# Nanobody mutations at a BrnT family toxin interface

This site on a bacterial BrnT family toxin mixes nonpolar side chains from helices and strands with charged and hydroxyl groups. A binder faces the problem of covering the greasy surface while compensating any polar group it takes out of water.

Target sequence: MPDLRRSERLPWARPMLDNADAMEVLDWDFKEGDGIVKTYVWLKDFDYLMVLKKYPDGRRRLITSFWVEYQNTRRKLEKKYDRRIR

Starting nanobody (VHH): QVQLQESGGGLVQAGGSLRLSCAASGSSVFILFNGWYRQAPGKQRELVAVIMIHFAGYADSVKGRFTISRDNAKNTVYLQMDSLRPEDTAVYYCNALVLTPRVQRYWGQGTQVTVSS

In silico complex, binder last:
Amino acid sequence: MPDLRRSERLPWARPMLDNADAMEVLDWDFKEGDGIVKTYVWLKDFDYLMVLKKYPDGRRRLITSFWVEYQNTRRKLEKKYDRRIR
Amino acid sequence: QVQLQESGGGLVQAGGSLRLSCAASGSSVFILFNGWYRQAPGKQRELVAVIMIHFAGYADSVKGRFTISRDNAKNTVYLQMDSLRPEDTAVYYCNALVLTPRVQRYWGQGTQVTVSS
């Protein structure tokens, strides 16, 4: 069975409910080394990340999403943001 | 560009049910987040329920009675409200974060829900 705690973990429930209309979002496109372009969407108030594949016609498809739990992961995301497609 | 249209509000007896809908219109929309809020007369607006791609969350006051769901094909989010109480009386607003091509926030105009005892 997949990790049921992921969908049942409501550690975000209270902060999301308190901050949903003020939610800070950082979004950017990034070209990976293999030429694939991805769109990153980081809901920073909740430390939630969504990663989507961006096709040449502008369509997007969700690849993954997860909670950003560690400072090392935040640093890696910030480096990708610095190297984003402008 | 994107508009949110709420529907499904109305008058209902205590213990009854209503289903609210919020349909997003506009081309090439990718909805990242939906939320339902409500505001009763003389009170501050409060968040009721949220839905993202993989999960949903609820305010304690509605947990177990309300269910948020989403139909991605129709770009529509729903709030099923069961076991309604007079204190659920409020204007209900939907909210969305939409990626087009950057993230933007949209609000609906609201739909009235009135629960009589």
């Amino acid at each position: 069975m997949p990790d049921l705690r992921r969908s049942e973990r409501l550690p975000w429930a209270r902060p999301m409910l308190d901050n949903a209309d003020a939610m800070e979002v950082l979004d950017w496109d990034f070209k990976e080394g293999d030429g694939i372009v991805k769109t990153y969407v980081w809901l920073k108030d909740f430390d939630y990340l969504m990663v989507l594949k961006k096709y040449p016609d502008g369509r997007r498809r969700l690849i993954t999403s997860f909670w950003v739990e560690y400072q090392n992961t935040r640093r890696k995301l910030e480096k990708k943001y610095d190297r984003r497609i402008r | 560009q994107v508009q949110l249209q709420e529907s499904g509000g109305g008058l209902v007896q205590a213990g009854g049910s209503l289903r609210l809908s919020c349909a997003a219109s506009g081309s090439s929309v990718f909805i990242l987040f939906n939320g339902w809020y409500r505001q009763a007369p003389g009170k501050q607006r409060e968040l009721v329920a949220v839905i993202m791609i993989h999960f949903a969350g609820y305010a304690d006051s509605v947990k177990g009675r309300f269910t948020i769901s989403r139909d991605n094909a129709k770009n529509t989010v729903y709030l099923q409200m069961d076991s309604l109480r007079p204190e659920d009386t409020a204007v209900y607003y939907c909210n969305a974060l939409v990626l087009t091509p950057r993230v933007q926030r949209y609000w609906g105009q609201g739909t009235q829900v009135t629960v009589s005892s």

All structures and binding effects described here are computed, not measured. Numbering is sequential along each chain, and residues belong to the binder unless assigned to the target.

## 1. Y58F

Y58F in CDR2 leaves predicted affinity about level with the start. Tyrosine has no stable contact and phenylalanine only grazes target L17, so the hydroxyl appears dispensable. The mutation is not kept.

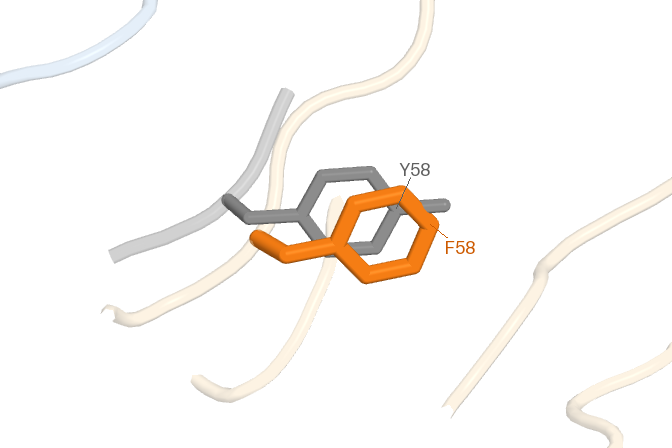
Y58F, with the old side chain gray and the new one orange; target residues, blue in other close-ups, are too distant to appear. Throughout, dashed lines are the polar contacts of just the one model drawn; the discussion ignores those that don't recur across predictions.

## 2. V103L

With V103L in CDR3, predicted affinity falls. Valine rests against target V25, D27 and V41; leucine loses the last of these, and the binder shifts. The longer branched side chain probably fits this strand surface less well.

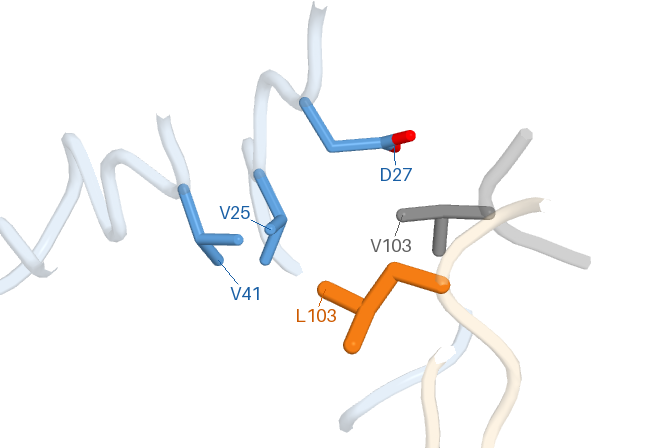
V103L with target V25, D27 and V41.

## 3. L99Y

L99Y in CDR3 makes the modelled interface deteriorate. Tyrosine keeps leucine's contacts with target T39 and R60, reaches target V41 and hydrogen-bonds to target D27. However, R102 loses its salt bridge to that aspartate and P101 its backbone hydrogen bond to target R60, suggesting that the ring displaces its neighbors.

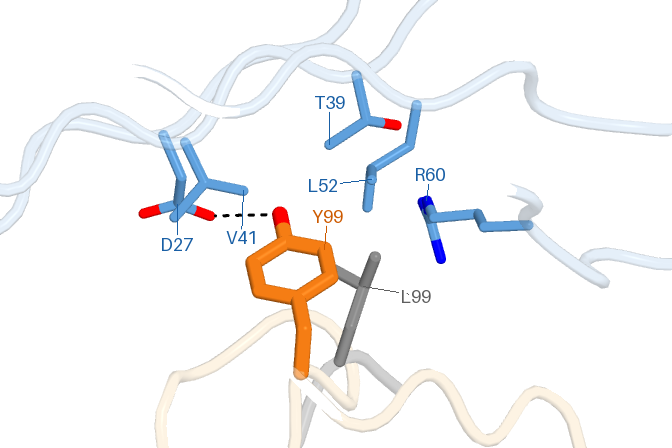
L99Y with target D27, T39, V41, L52 and R60.

## 4. V103E

V103E produces no clear change in predicted affinity. Glutamate gives up valine's packing and puts like charge near target D27, whose salt bridge with R102 disappears. New hydrogen bonds, from S28 to the target D57 backbone and from Y37 to target D21, may compensate. Valine stays.

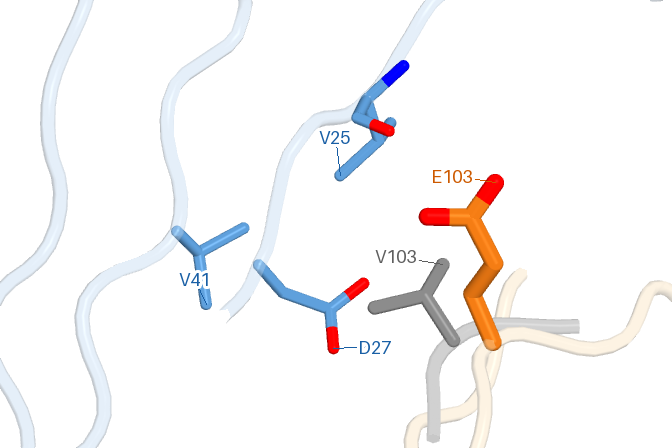
V103E with target V25, D27 and V41.

## 5. V103D

V103D lowers predicted affinity. Aspartate makes no lasting contact in place of valine's, and the R102 salt bridge again breaks. Unlike glutamate, it also costs the P101 backbone hydrogen bond to target R60, which may explain the difference.

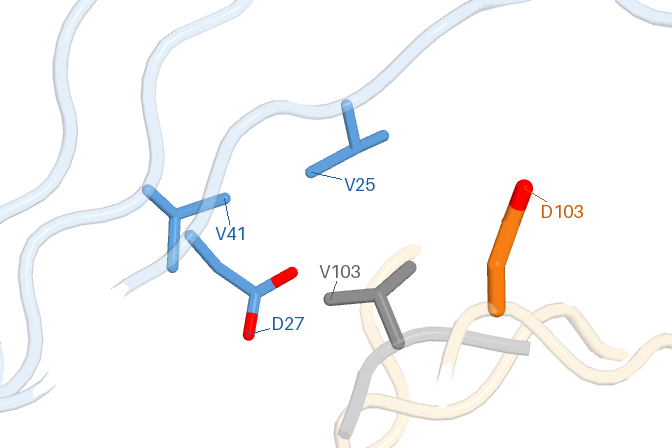
V103D with target V25, D27 and V41.

## 6. A56I

After A56I in CDR2, predicted affinity is essentially unchanged. Alanine brushes target L10, whereas isoleucine meets target P2, near a chain end that may be too mobile to offer much. The start remains the best design so far.

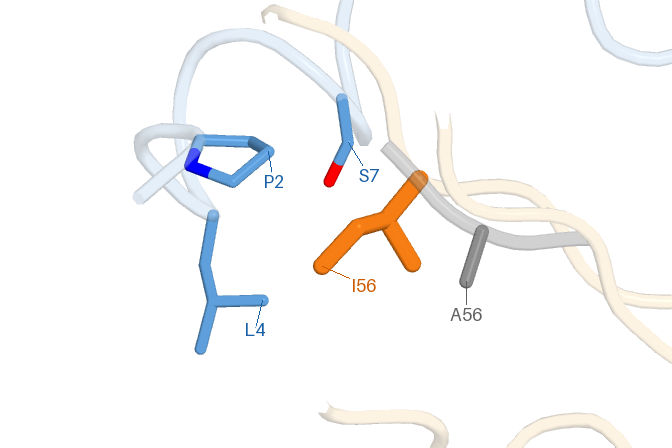
A56I with target P2, L4 and S7.

## 7. R105N

R105N in CDR3 has little effect on predicted affinity and is set aside. Asparagine loses arginine's hydrogen bond to the target A20 backbone and its packing against target D21. The binder repositions, bringing L47 and V50 against target W12, perhaps offsetting the loss.

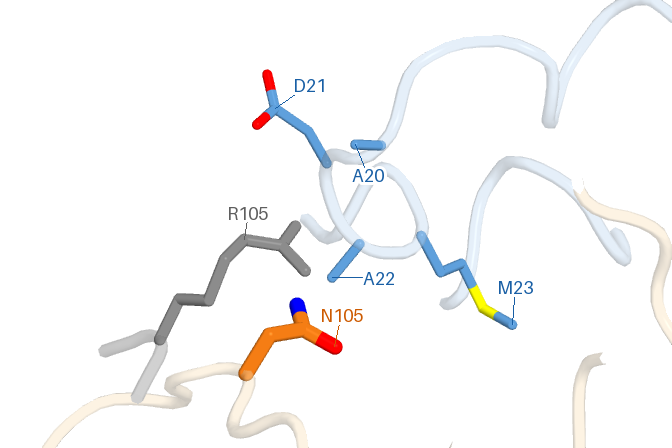
R105N with target A20, D21, A22 and M23.

## 8. M52F/L97F/L99D

With M52F/L97F/L99D, spanning CDR2 and CDR3, predicted affinity falls sharply. Beforehand, M52 contacts target M16, L43 and Y48, L97 meets target M23, and L99 meets target T39 and R60. The mutant cannot be placed reliably, so contacts cannot show whether bulk, charge or both are responsible.

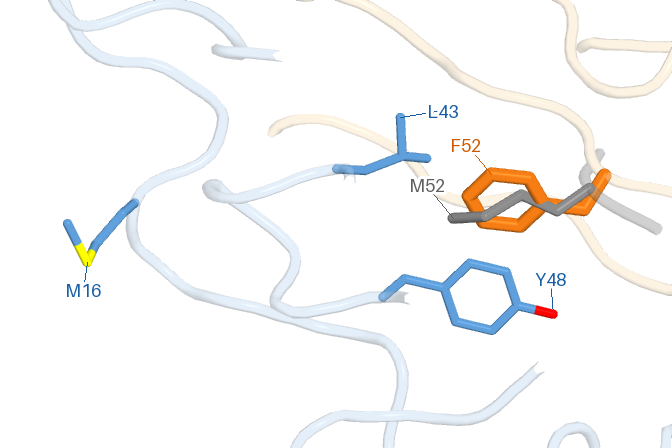
M52F with target M16, L43 and Y48.

## 9. F33L

F33L in CDR1 raises predicted affinity, giving a new best design so far. Phenylalanine has no consistent partner here, while leucine lies against target M23. Y37 gains a hydrogen bond to target D21 and V50 reaches target M16. Closer seating along this stretch plausibly outweighs losses that include the H54 hydrogen bond to target S65.

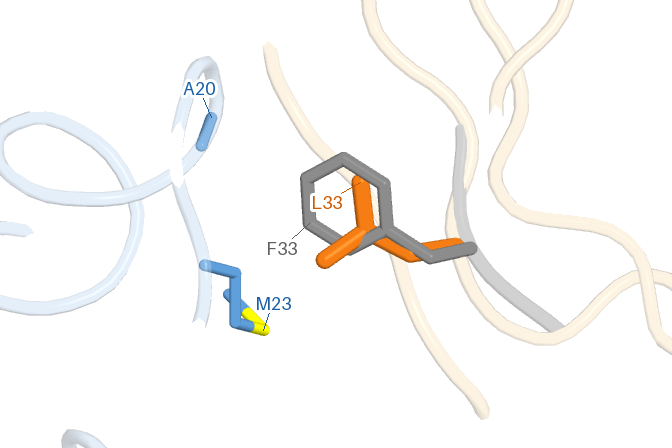
F33L with target A20 and M23.

## 10. I53D/F55Y/P101R

On adding I53D/F55Y/P101R, the modelled interface improves, and all three are carried forward. In CDR2, D53 gives up isoleucine's contact with target M50 but hydrogen-bonds to target Y48 and S65, whose hydroxyls suit a carboxylate. Y55 stays against target Y48 and W67, adds a hydrogen bond to the latter, and exchanges target W12 for target M16.

In CDR3, R101 makes only glancing contact, and the backbone hydrogen bond to target R60 passes from position 101 to T100. The new CDR2 bonds are a plausible source of the gain, but no mutation is tested alone.

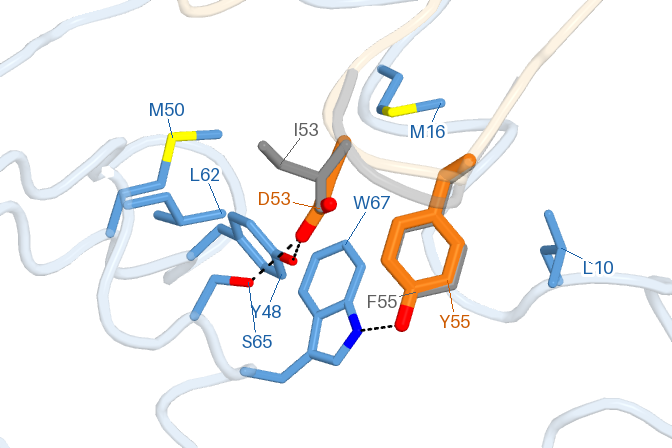
I53D and F55Y with target residues including M16, Y48, M50, S65 and W67.

## 11. S28T

S28T in CDR1 leaves predicted affinity near that of design 10. Threonine preserves packing against target G58 and R59 but drops serine's hydrogen bond to the target D57 backbone, which thus seems to contribute little. Serine is retained.

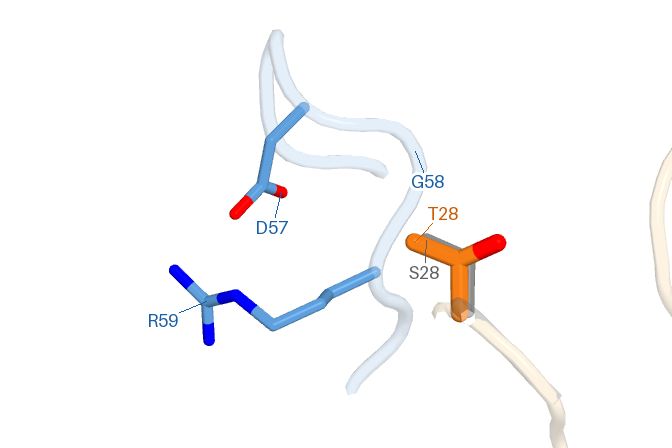
S28T with target D57, G58 and R59.

## 12. L99Y

When L99Y is made in design 10, predicted affinity falls steeply. Tyrosine again hydrogen-bonds to target D27, but now abandons target T39 and R60. The binder moves, separating S28 from target D57 and G58, and L33 from target M23. Accommodating the ring apparently disturbs CDR1 too.

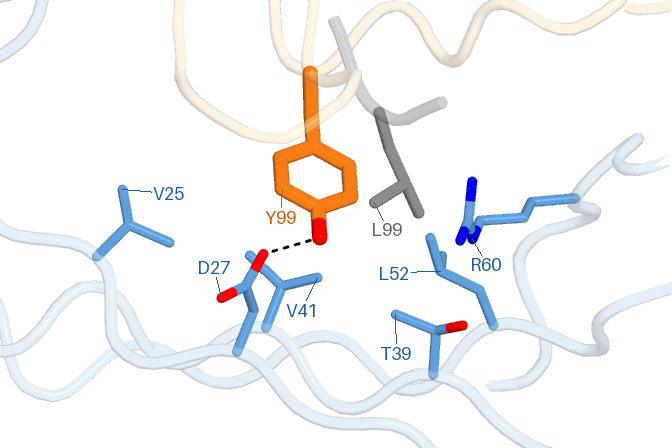
L99Y with target V25, D27, T39, V41, L52 and R60.

## 13. L99F

With L99F, the modelled interface deteriorates. Phenylalanine keeps leucine's partners and adds target D27, V41 and L52, yet S28 loses target G58 and Y55 loses target M16. Since this ring lacks a hydroxyl, aromatic bulk is the likely problem shared with tyrosine.

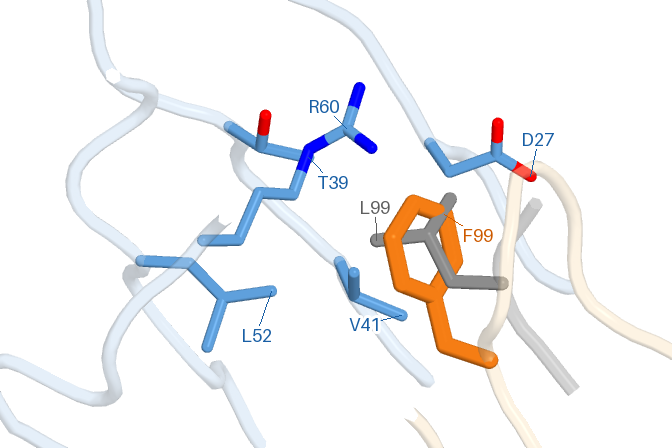
L99F with target D27, T39, V41, L52 and R60.

## 14. T100D

T100D in CDR3 reduces predicted affinity. Both residues make a backbone hydrogen bond to target R60, and aspartate gains no salt bridge. Elsewhere, K63 approaches the like-charged target R14, but the local contacts do not explain the decline.

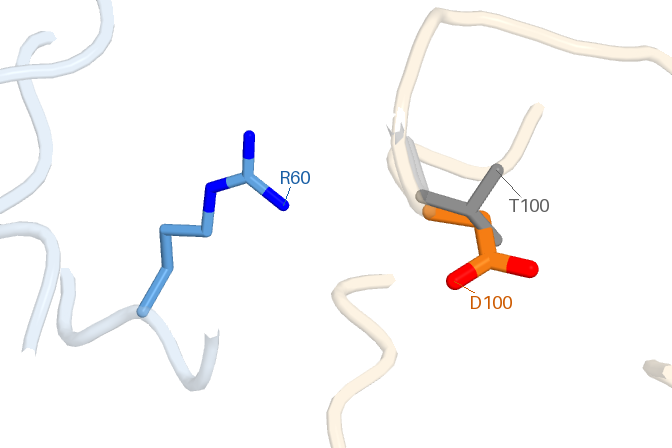
T100D with target R60.

## 15. L33W/G57Y/L97M

L33W/G57Y/L97M alters all three CDRs, and predicted affinity holds about steady. W33 extends from target M23 to target L17 and F46, Y57 settles against target L17, and M97 against target V25 and L43. Y37 loses target D21 and bonds to the target L17 backbone instead. The added packing brings no evident net benefit, and design 10 remains the best design so far.

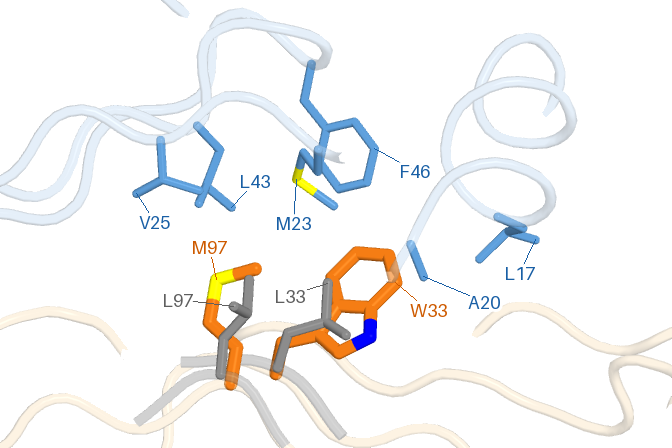
L33W and L97M with target L17, A20, M23, V25, L43 and F46.

## 16. M52L/Y55G/A56T

Under M52L/Y55G/A56T, all in CDR2, the modelled interface deteriorates severely. Of methionine's partners, L52 retains only target Y48, while picking up target L10 and W67. Glycine removes tyrosine's packing and its hydrogen bond to target W67, T56 remains peripheral, and the binder shifts. Losing the ring may matter, but the three effects cannot be separated.

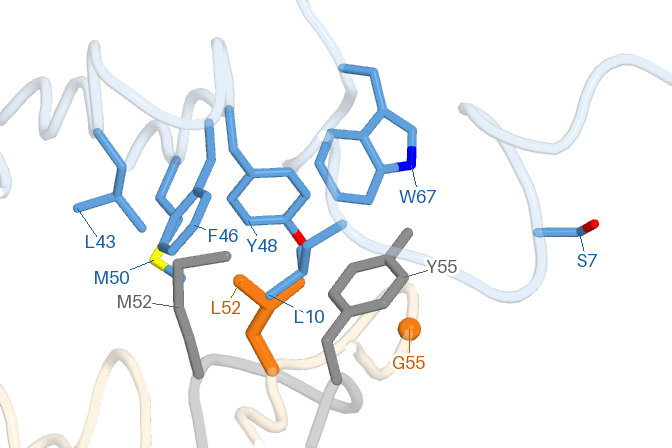
M52L and Y55G with target residues including L10, L43, F46, Y48, M50 and W67.

## 17. L33F

With L33F, predicted affinity rises above that of design 10, and the reversion is kept. Leucine contacts only target M23, whereas phenylalanine now spans target M16, A20 and M23; framework L47 also reaches target A20. The contrast with design 9 suggests that the intervening mutations let the ring engage this nonpolar patch.

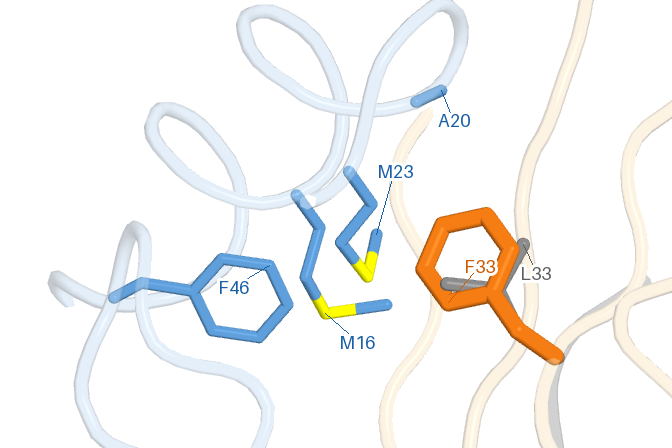
L33F with target M16, A20, M23 and F46.

## What the predictions favor

Design 17 is the best overall. It differs from the start by I53D/F55Y/P101R and has far higher predicted affinity, with a confidently modelled interface.

Final sequence: QVQLQESGGGLVQAGGSLRLSCAASGSSVFILFNGWYRQAPGKQRELVAVIMDHYAGYADSVKGRFTISRDNAKNTVYLQMDSLRPEDTAVYYCNALVLTRRVQRYWGQGTQVTVSS

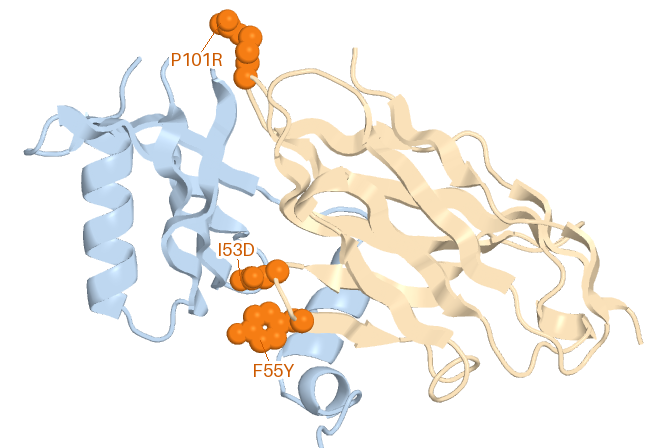
The final complex, with the target pale blue, the binder pale orange and side chains that differ from the start as orange spheres.

The predictions favor nonpolar cover for target M16, L17, A20 and M23, supplied by F33, L47, V50 and L97, with Y37 hydrogen-bonding to target D21 alongside. Whether phenylalanine or leucine suits position 33 depends on the surrounding sequence. In CDR2, the favored combination is a flexible methionine at 52, a carboxylate at 53 facing target Y48 and S65, and a hydrogen-bonding aromatic at 55 against target W67.

On the target strands, the models prefer modest aliphatic side chains: leucine at 99 and valine at 103, although glutamate is tolerated at 103. They disfavor aromatics at 99, aspartate at 100, and leucine or aspartate at 103. Both combinations that replace M52 fare very poorly, though neither isolates it. Extra contacts at one position bring no predicted benefit when they cost too much elsewhere.